Engineer: The target is a four helix bundle protein from Chloroflexota: MAIGLEDLKVLKTAETICDSIYKKAEKWDEFAKDVVGRQIARSADSIGANIAESFGRFNFGEKLQFLYYSRGSLFETKYWLNRVRERGLMKADEVQGYALNLTSLARQLNAFASGLRTVRSEHPKNKPSAVREAAPEYIAANLDEIPDPLFSEDDINSLNR

The starting minibinder is: QEEDEEDEEDEEDDSENEEEFRKASQKFWIKAFNLVNSDDDNTEEDIKELKRFYKRVMELLDDDNEEERYDIKRFYEQVMKIIEEKRKEKEEQ

Predicted starting complex, target first:
Amino acid sequence: MAIGLEDLKVLKTAETICDSIYKKAEKWDEFAKDVVGRQIARSADSIGANIAESFGRFNFGEKLQFLYYSRGSLFETKYWLNRVRERGLMKADEVQGYALNLTSLARQLNAFASGLRTVRSEHPKNKPSAVREAAPEYIAANLDEIPDPLFSEDDINSLNR
Amino acid sequence: QEEDEEDEEDEEDDSENEEEFRKASQKFWIKAFNLVNSDDDNTEEDIKELKRFYKRVMELLDDDNEEERYDIKRFYEQVMKIIEEKRKEKEEQ
């Protein structure tokens, strides 16, 4: 009936991942929690927080920027998962399960970001024009910072490993 | 306590219209994203809802929102194209 953030499937996926990681990390000894747990819990929480922020923004450029931030958090979470595996804080199959979930999440974010980027790049205001006033460097920098697609095939394959 | 100028800016009306637009836009974006990323069959009811939310967003945009109209219309067209392509792929399998 009412549609809100709780109905956003990609956000539910992100929440499941970060809550599961949190529950694992809170069982580690105090040194592991302080050195690794804080980092991975924060980066995992940020994946969903940035998705929610994107959906709360009206402007297409702002939406894309927060999806970009979510991408950064996703890669950081994968970095820490690899450290967690190498340091024996999780079993390899547990880490692989998170990697598969992050891969699925990345594919969902790609589909959304691709649509937003295409529309934004094709908008008459953002296209080069002979009559356009001196273009702010701000606009050009925003387009160059967001990949198209948000995750490359190499990115996707690396998340599975 | 009191606004010094009643004509300065009609913030209450602008805030109320912005809030309704924000809510309507959020419904549209969430529905569009879920449909684009769904591997399940998209029902006719889901697509009908997306169209209804799109129309609502377009109703709330006034004539001075030309950039927003263009962006939202183009995005809606992209979503409908993706949905159609997914249906064709399933029919071929």

Where do they meet?

Analyst: Binder helices 1 and 3 cover a hydrophobic patch around target Phe55, Phe60, Phe112 and Val119, flanked by the target's N-terminal stretch and by Glu122 and His123. All structures and binding effects here are computed, not measured.

Engineer: Trial 1 changes the binder's lysine 27 to leucine, asparagine 37 to leucine and arginine 74 to isoleucine.

Analyst: Predicted binding is reduced, with no reliable pose. Originally these residues touch target Ile3, hydrogen-bond to the Gln108 backbone and form a salt bridge with Glu122, respectively. No single substitution can be blamed.

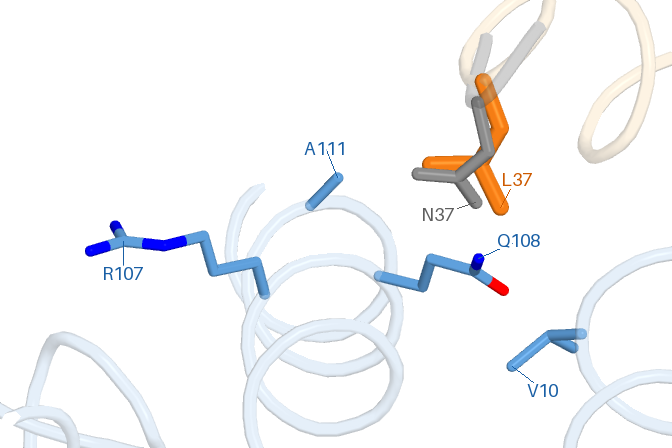
Asparagine 37 to leucine near target Gln108 and Ala111, with the old side chain gray, the new orange and the target blue. Here and below, any dashes link polar atoms that lie close in one sampled model; the text goes by what most predictions agree on, which may be fewer bonds.

Engineer: What about tryptophan 29 to methionine?

Analyst: Predicted binding is improved, making this the running best. Methionine keeps target Phe55, Phe60 and Lys63 while giving up Phe112 and Leu116. A slimmer, flexible chain may fit more easily.

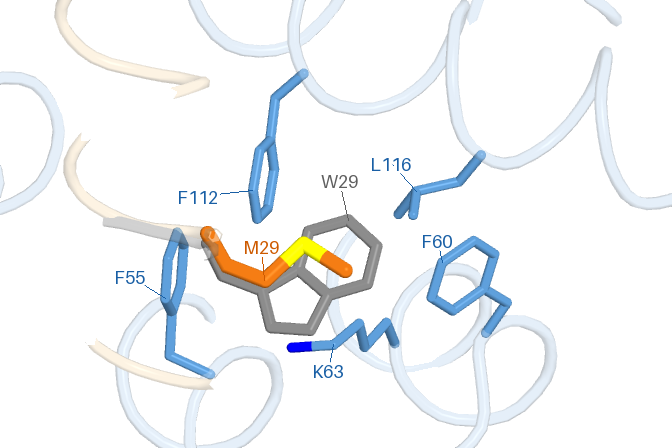
Tryptophan 29 to methionine beside target Phe55, Phe60 and Lys63.

Engineer: And isoleucine 30 to threonine?

Analyst: It is predicted to impair binding severely, leaving the pose uncertain. Isoleucine nestles against target Ile3, Gly4, Asp7, Leu8 and Phe55, and the smaller, polar threonine probably fills that space poorly.

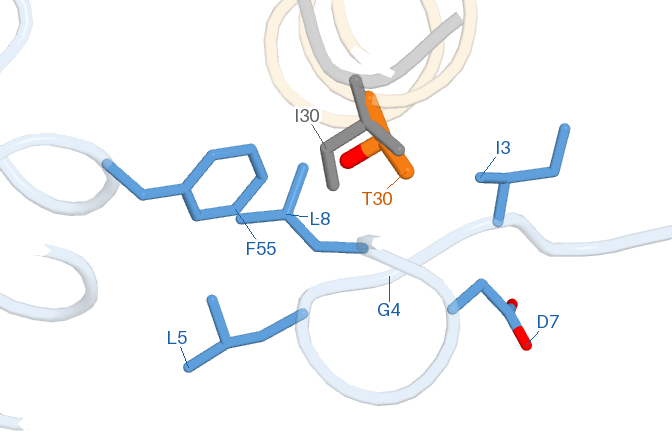
Isoleucine 30 to threonine near target Ile3, Leu8 and Phe55.

Engineer: Trial 4 combines phenylalanine 33 to tyrosine, glutamate 68 to lysine and phenylalanine 75 to isoleucine.

Analyst: Predicted binding is greatly reduced, without a dependable pose. Binder Phe33 meets target Phe55 and Phe112, Glu68 meets Phe58, and Phe75 meets Phe60 and Gly115. Disturbed aromatic packing is plausible, but the effects cannot be separated.

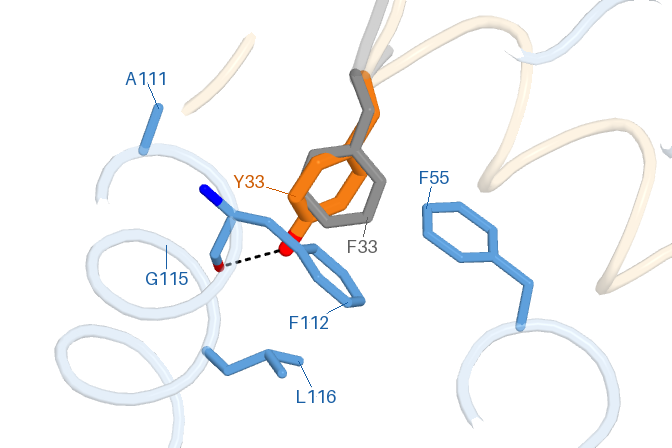
Phenylalanine 33 to tyrosine near target Phe55 and Phe112.

Engineer: How does arginine 74 to lysine fare?

Analyst: Predicted binding is essentially unchanged, so arginine stays. Lysine still rests on target Val119 but loses the salt bridge to Glu122, suggesting that the bridge contributes little.

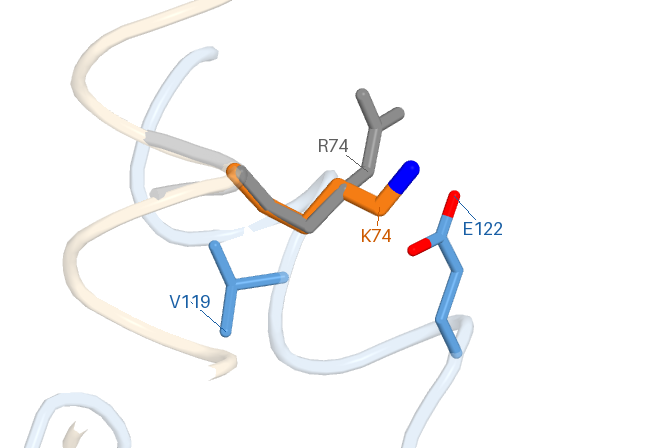
Arginine 74 to lysine beside target Val119 and Glu122.

Engineer: Trial 6 brings phenylalanine 33 to histidine, asparagine 37 to phenylalanine and aspartate 71 to leucine.

Analyst: Predicted binding is greatly improved, and all three enter the running best. Binder His33 retains target Phe55 and Phe112 and adds Val10. Phe37 trades the hydrogen bond for packing against target Gln108 and Ala111. Leu71 removes a charge beside target Phe60 and Val119 and reaches Arg120. Binder Glu66 and Glu67 also gain hydrogen bonds to target His123 and Asn126. Better hydrophobic coverage may help, but the credit is shared.

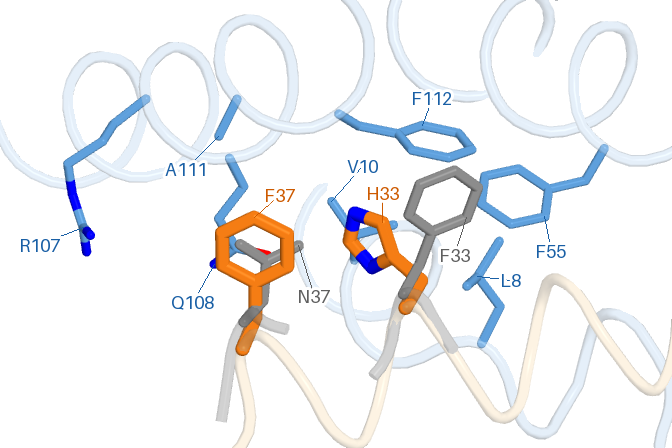
Phenylalanine 33 to histidine and asparagine 37 to phenylalanine near target Val10, Gln108 and Phe112.

Engineer: What of serine 25 to arginine, glutamine 26 to methionine and phenylalanine 75 to tyrosine?

Analyst: Together they are predicted to impair binding badly, and no convincing pose emerges. Binder Ser25 grazes target Phe58, Gln26 touches Leu5, and Phe75 lies against Phe60, Phe112, Leu116 and Val119. A hydroxyl may be unwelcome in that nonpolar pocket, though it is not tested alone.

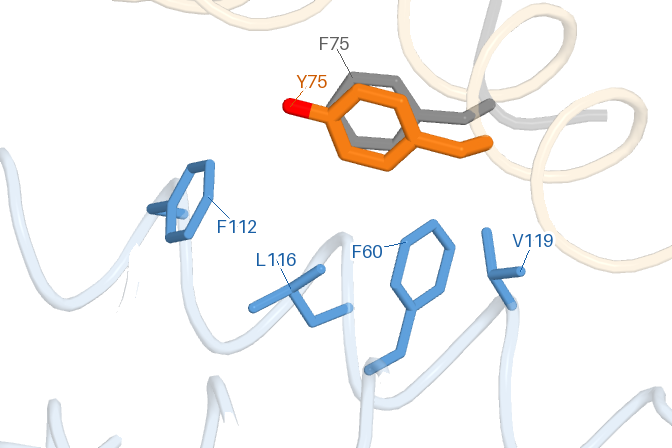
Phenylalanine 75 to tyrosine among target Phe60, Phe112, Leu116 and Val119.

Engineer: Trial 8 has glutamine 26 to methionine, glutamate 66 to valine and glutamate 67 to arginine.

Analyst: Predicted binding is sharply reduced, with the pose unresolved. Replacing the glutamates may cost their hydrogen bonds to target His123 and Asn126. However, Met26, which replaces a contact with target Leu5, also appears in the previous trial and could contribute.

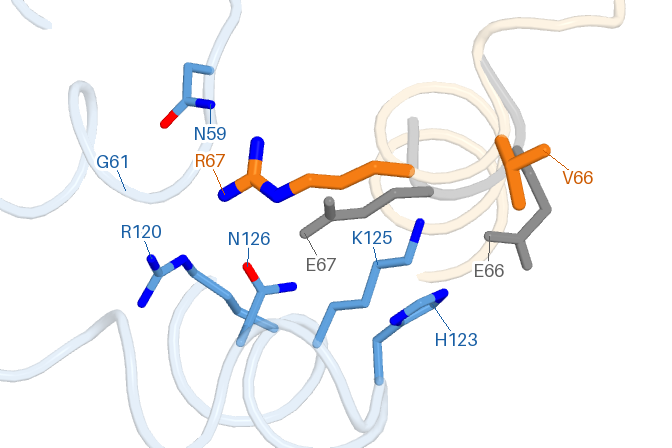
Glutamate 66 to valine and glutamate 67 to arginine, overlaid on the earlier pose near target His123, Lys125 and Asn126.

Engineer: And arginine 22 to glutamate?

Analyst: The charge reversal is predicted to impair binding heavily, giving no trustworthy pose. Binder Arg22 has no consistent target contact at this stage, so contacts do not explain it.

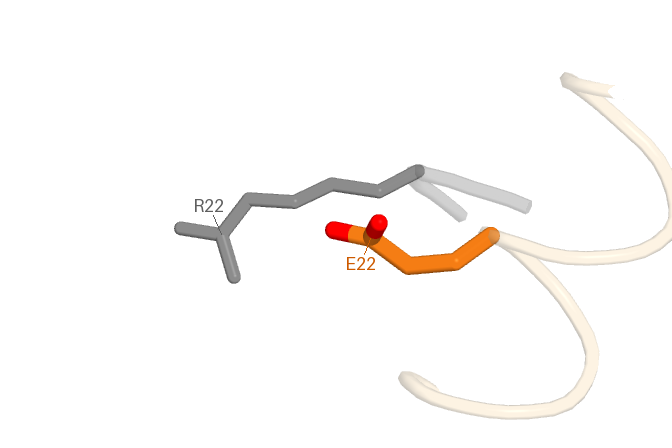
Arginine 22 to glutamate, with no target residue close enough to draw.

Engineer: What does isoleucine 30 to leucine do?

Analyst: Predicted binding is much reduced, and the pose is again uncertain. Isoleucine now meets target Ile3, Gly4, Leu5, Leu8 and Phe55. Leucine has similar size and hydrophobicity but branches differently, so this result and threonine's suggest that the site needs both shape and nonpolar bulk.

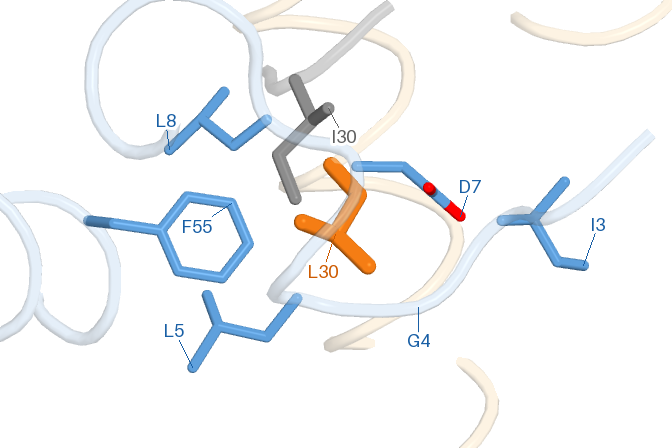
Isoleucine 30 to leucine near target Ile3, Leu5, Leu8 and Phe55.

Engineer: Trial 11 is isoleucine 72 to tyrosine.

Analyst: This is predicted to improve binding and joins the running best. Isoleucine touches target Phe58 and Phe60, whereas tyrosine keeps Phe60 and hydrogen-bonds to the Phe58 backbone. A ring with a polar tip seems to suit this edge of the patch.

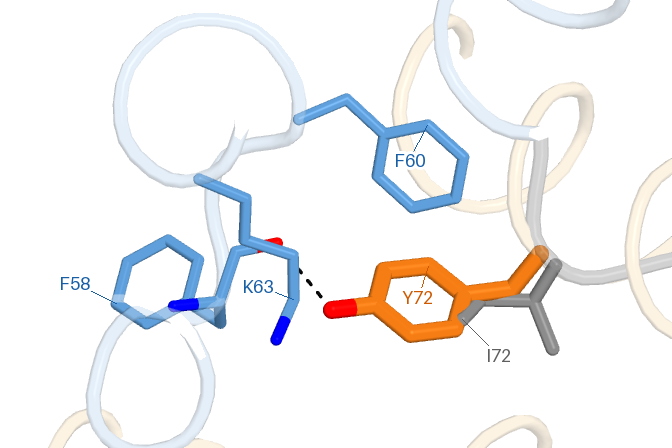
Isoleucine 72 to tyrosine beside target Phe58 and Phe60.

Engineer: How about tyrosine 70 to threonine?

Analyst: Predicted binding is greatly reduced. Tyrosine spans target Glu122 and His123, while threonine reaches only His123. Elsewhere, binder Phe37 loses target Gln108 and Glu66 loses His123, despite new contacts for His33 and Glu68. The short side chain may let the binder shift.

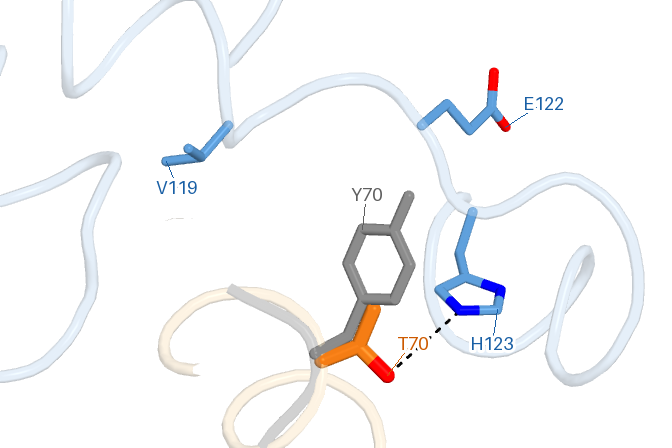
Tyrosine 70 to threonine near target Glu122 and His123.

Engineer: And tyrosine 70 to tryptophan?

Analyst: Predicted binding is about unchanged, so tyrosine remains. Tryptophan keeps target Glu122 and His123 and adds Val119, while binder Glu66 and Glu67 lose their hydrogen bonds. Compared with threonine, this suggests that a large ring matters more than those bonds.

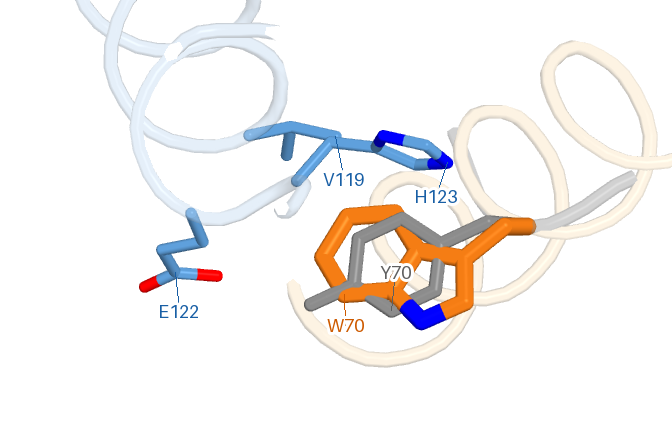
Tyrosine 70 to tryptophan near target Val119, Glu122 and His123.

Engineer: Trial 14 combines methionine 29 to tyrosine, asparagine 34 to threonine and glutamate 66 to arginine.

Analyst: Predicted binding is severely reduced, with no credible pose. Binder Met29 sits among target Phe55, Phe60, Lys63 and Phe112, Asn34 hydrogen-bonds to the Asp7 and Lys9 backbone, and Glu66 bonds to His123. Crowding or lost hydrogen bonds could be responsible.

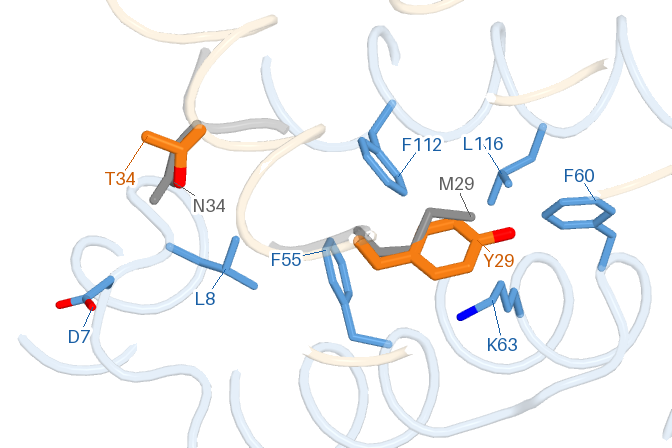
Methionine 29 to tyrosine and asparagine 34 to threonine near target Asp7, Phe55 and Phe60.

Engineer: What happens with glutamate 18 to arginine?

Analyst: It leaves predicted binding roughly unchanged and is not kept. Either side chain leans on target Phe58, so charge seems unimportant here.

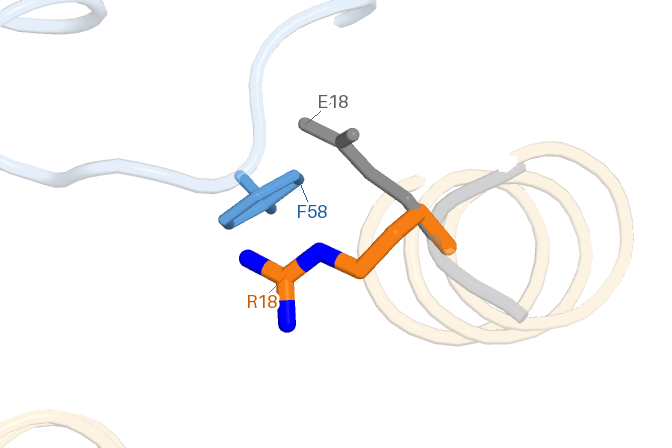
Glutamate 18 to arginine beside target Phe58.

Engineer: And glutamate 67 to isoleucine?

Analyst: It is predicted to impair binding. Glutamate touches target His123 and hydrogen-bonds to Asn126, while isoleucine meets only Lys125. Binder Phe75 also loses target Val119. This polar edge probably prefers a polar partner.

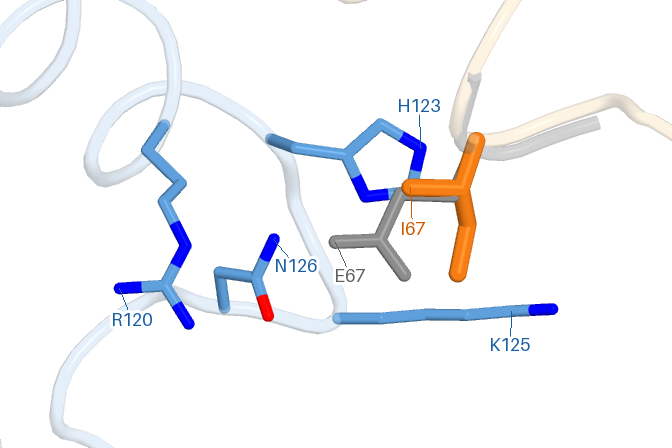
Glutamate 67 to isoleucine near target His123, Lys125 and Asn126.

Engineer: What about leucine 71 to valine?

Analyst: Predicted binding is effectively unchanged, and leucine stays. Valine retains target Phe60 and Val119 but misses Arg120, a contact that appears dispensable.

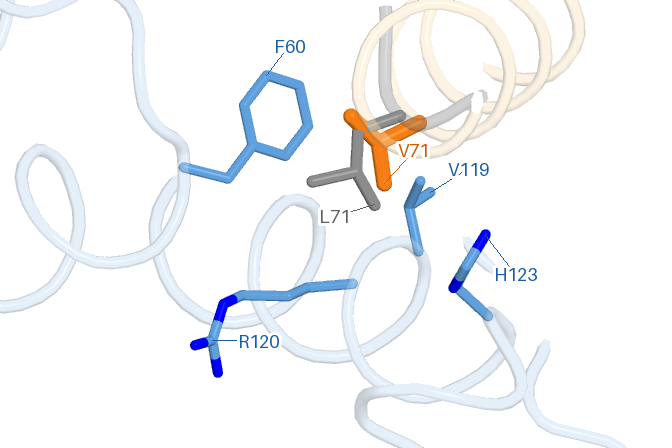
Leucine 71 to valine near target Phe60, Val119 and Arg120.

Engineer: Which design is best overall?

Analyst: The one from trial 11, carrying Met29, His33, Phe37, Leu71 and Tyr72. Its predicted binding is greatly improved over the start, with a confidently modelled interface. Its sequence is: QEEDEEDEEDEEDDSENEEEFRKASQKFMIKAHNLVFSDDDNTEEDIKELKRFYKRVMELLDDDNEEERYLYKRFYEQVMKIIEEKRKEKEEQ

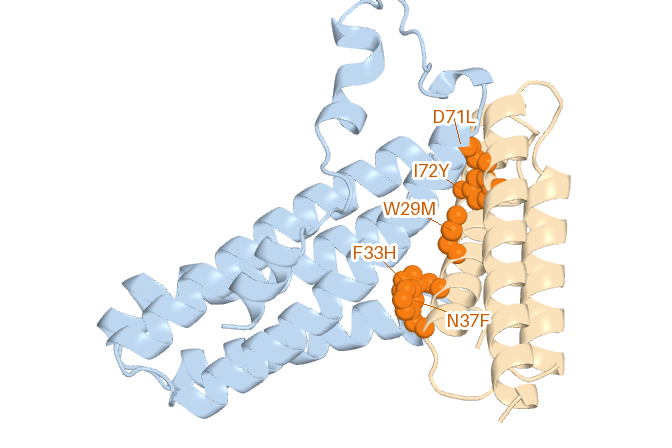
The final complex, with the target pale blue, the binder pale orange and the substituted side chains as orange spheres.

Engineer: So what does this target want from a binder?

Analyst: The predictions favor a closely fitted hydrophobic center: binder Ile30 against the target's N-terminal stretch, flexible Met29 against Phe55 and Phe60, and leucine or valine at 71 against Val119. Binder His33 and Phe37 are favored as a group with Leu71. Around the edges, they favor Tyr72 bonding to the target's Phe58 backbone, a large aromatic at 70 over His123, and glutamate at 67. Binder Phe75 and Asn34 look worth keeping, although neither is changed alone.

The substitutions at binder positions 18 and 74 make little predicted difference when tried singly. The predictions argue against reshaping Ile30, shrinking Tyr70, making position 67 hydrophobic or reversing the charge of Arg22.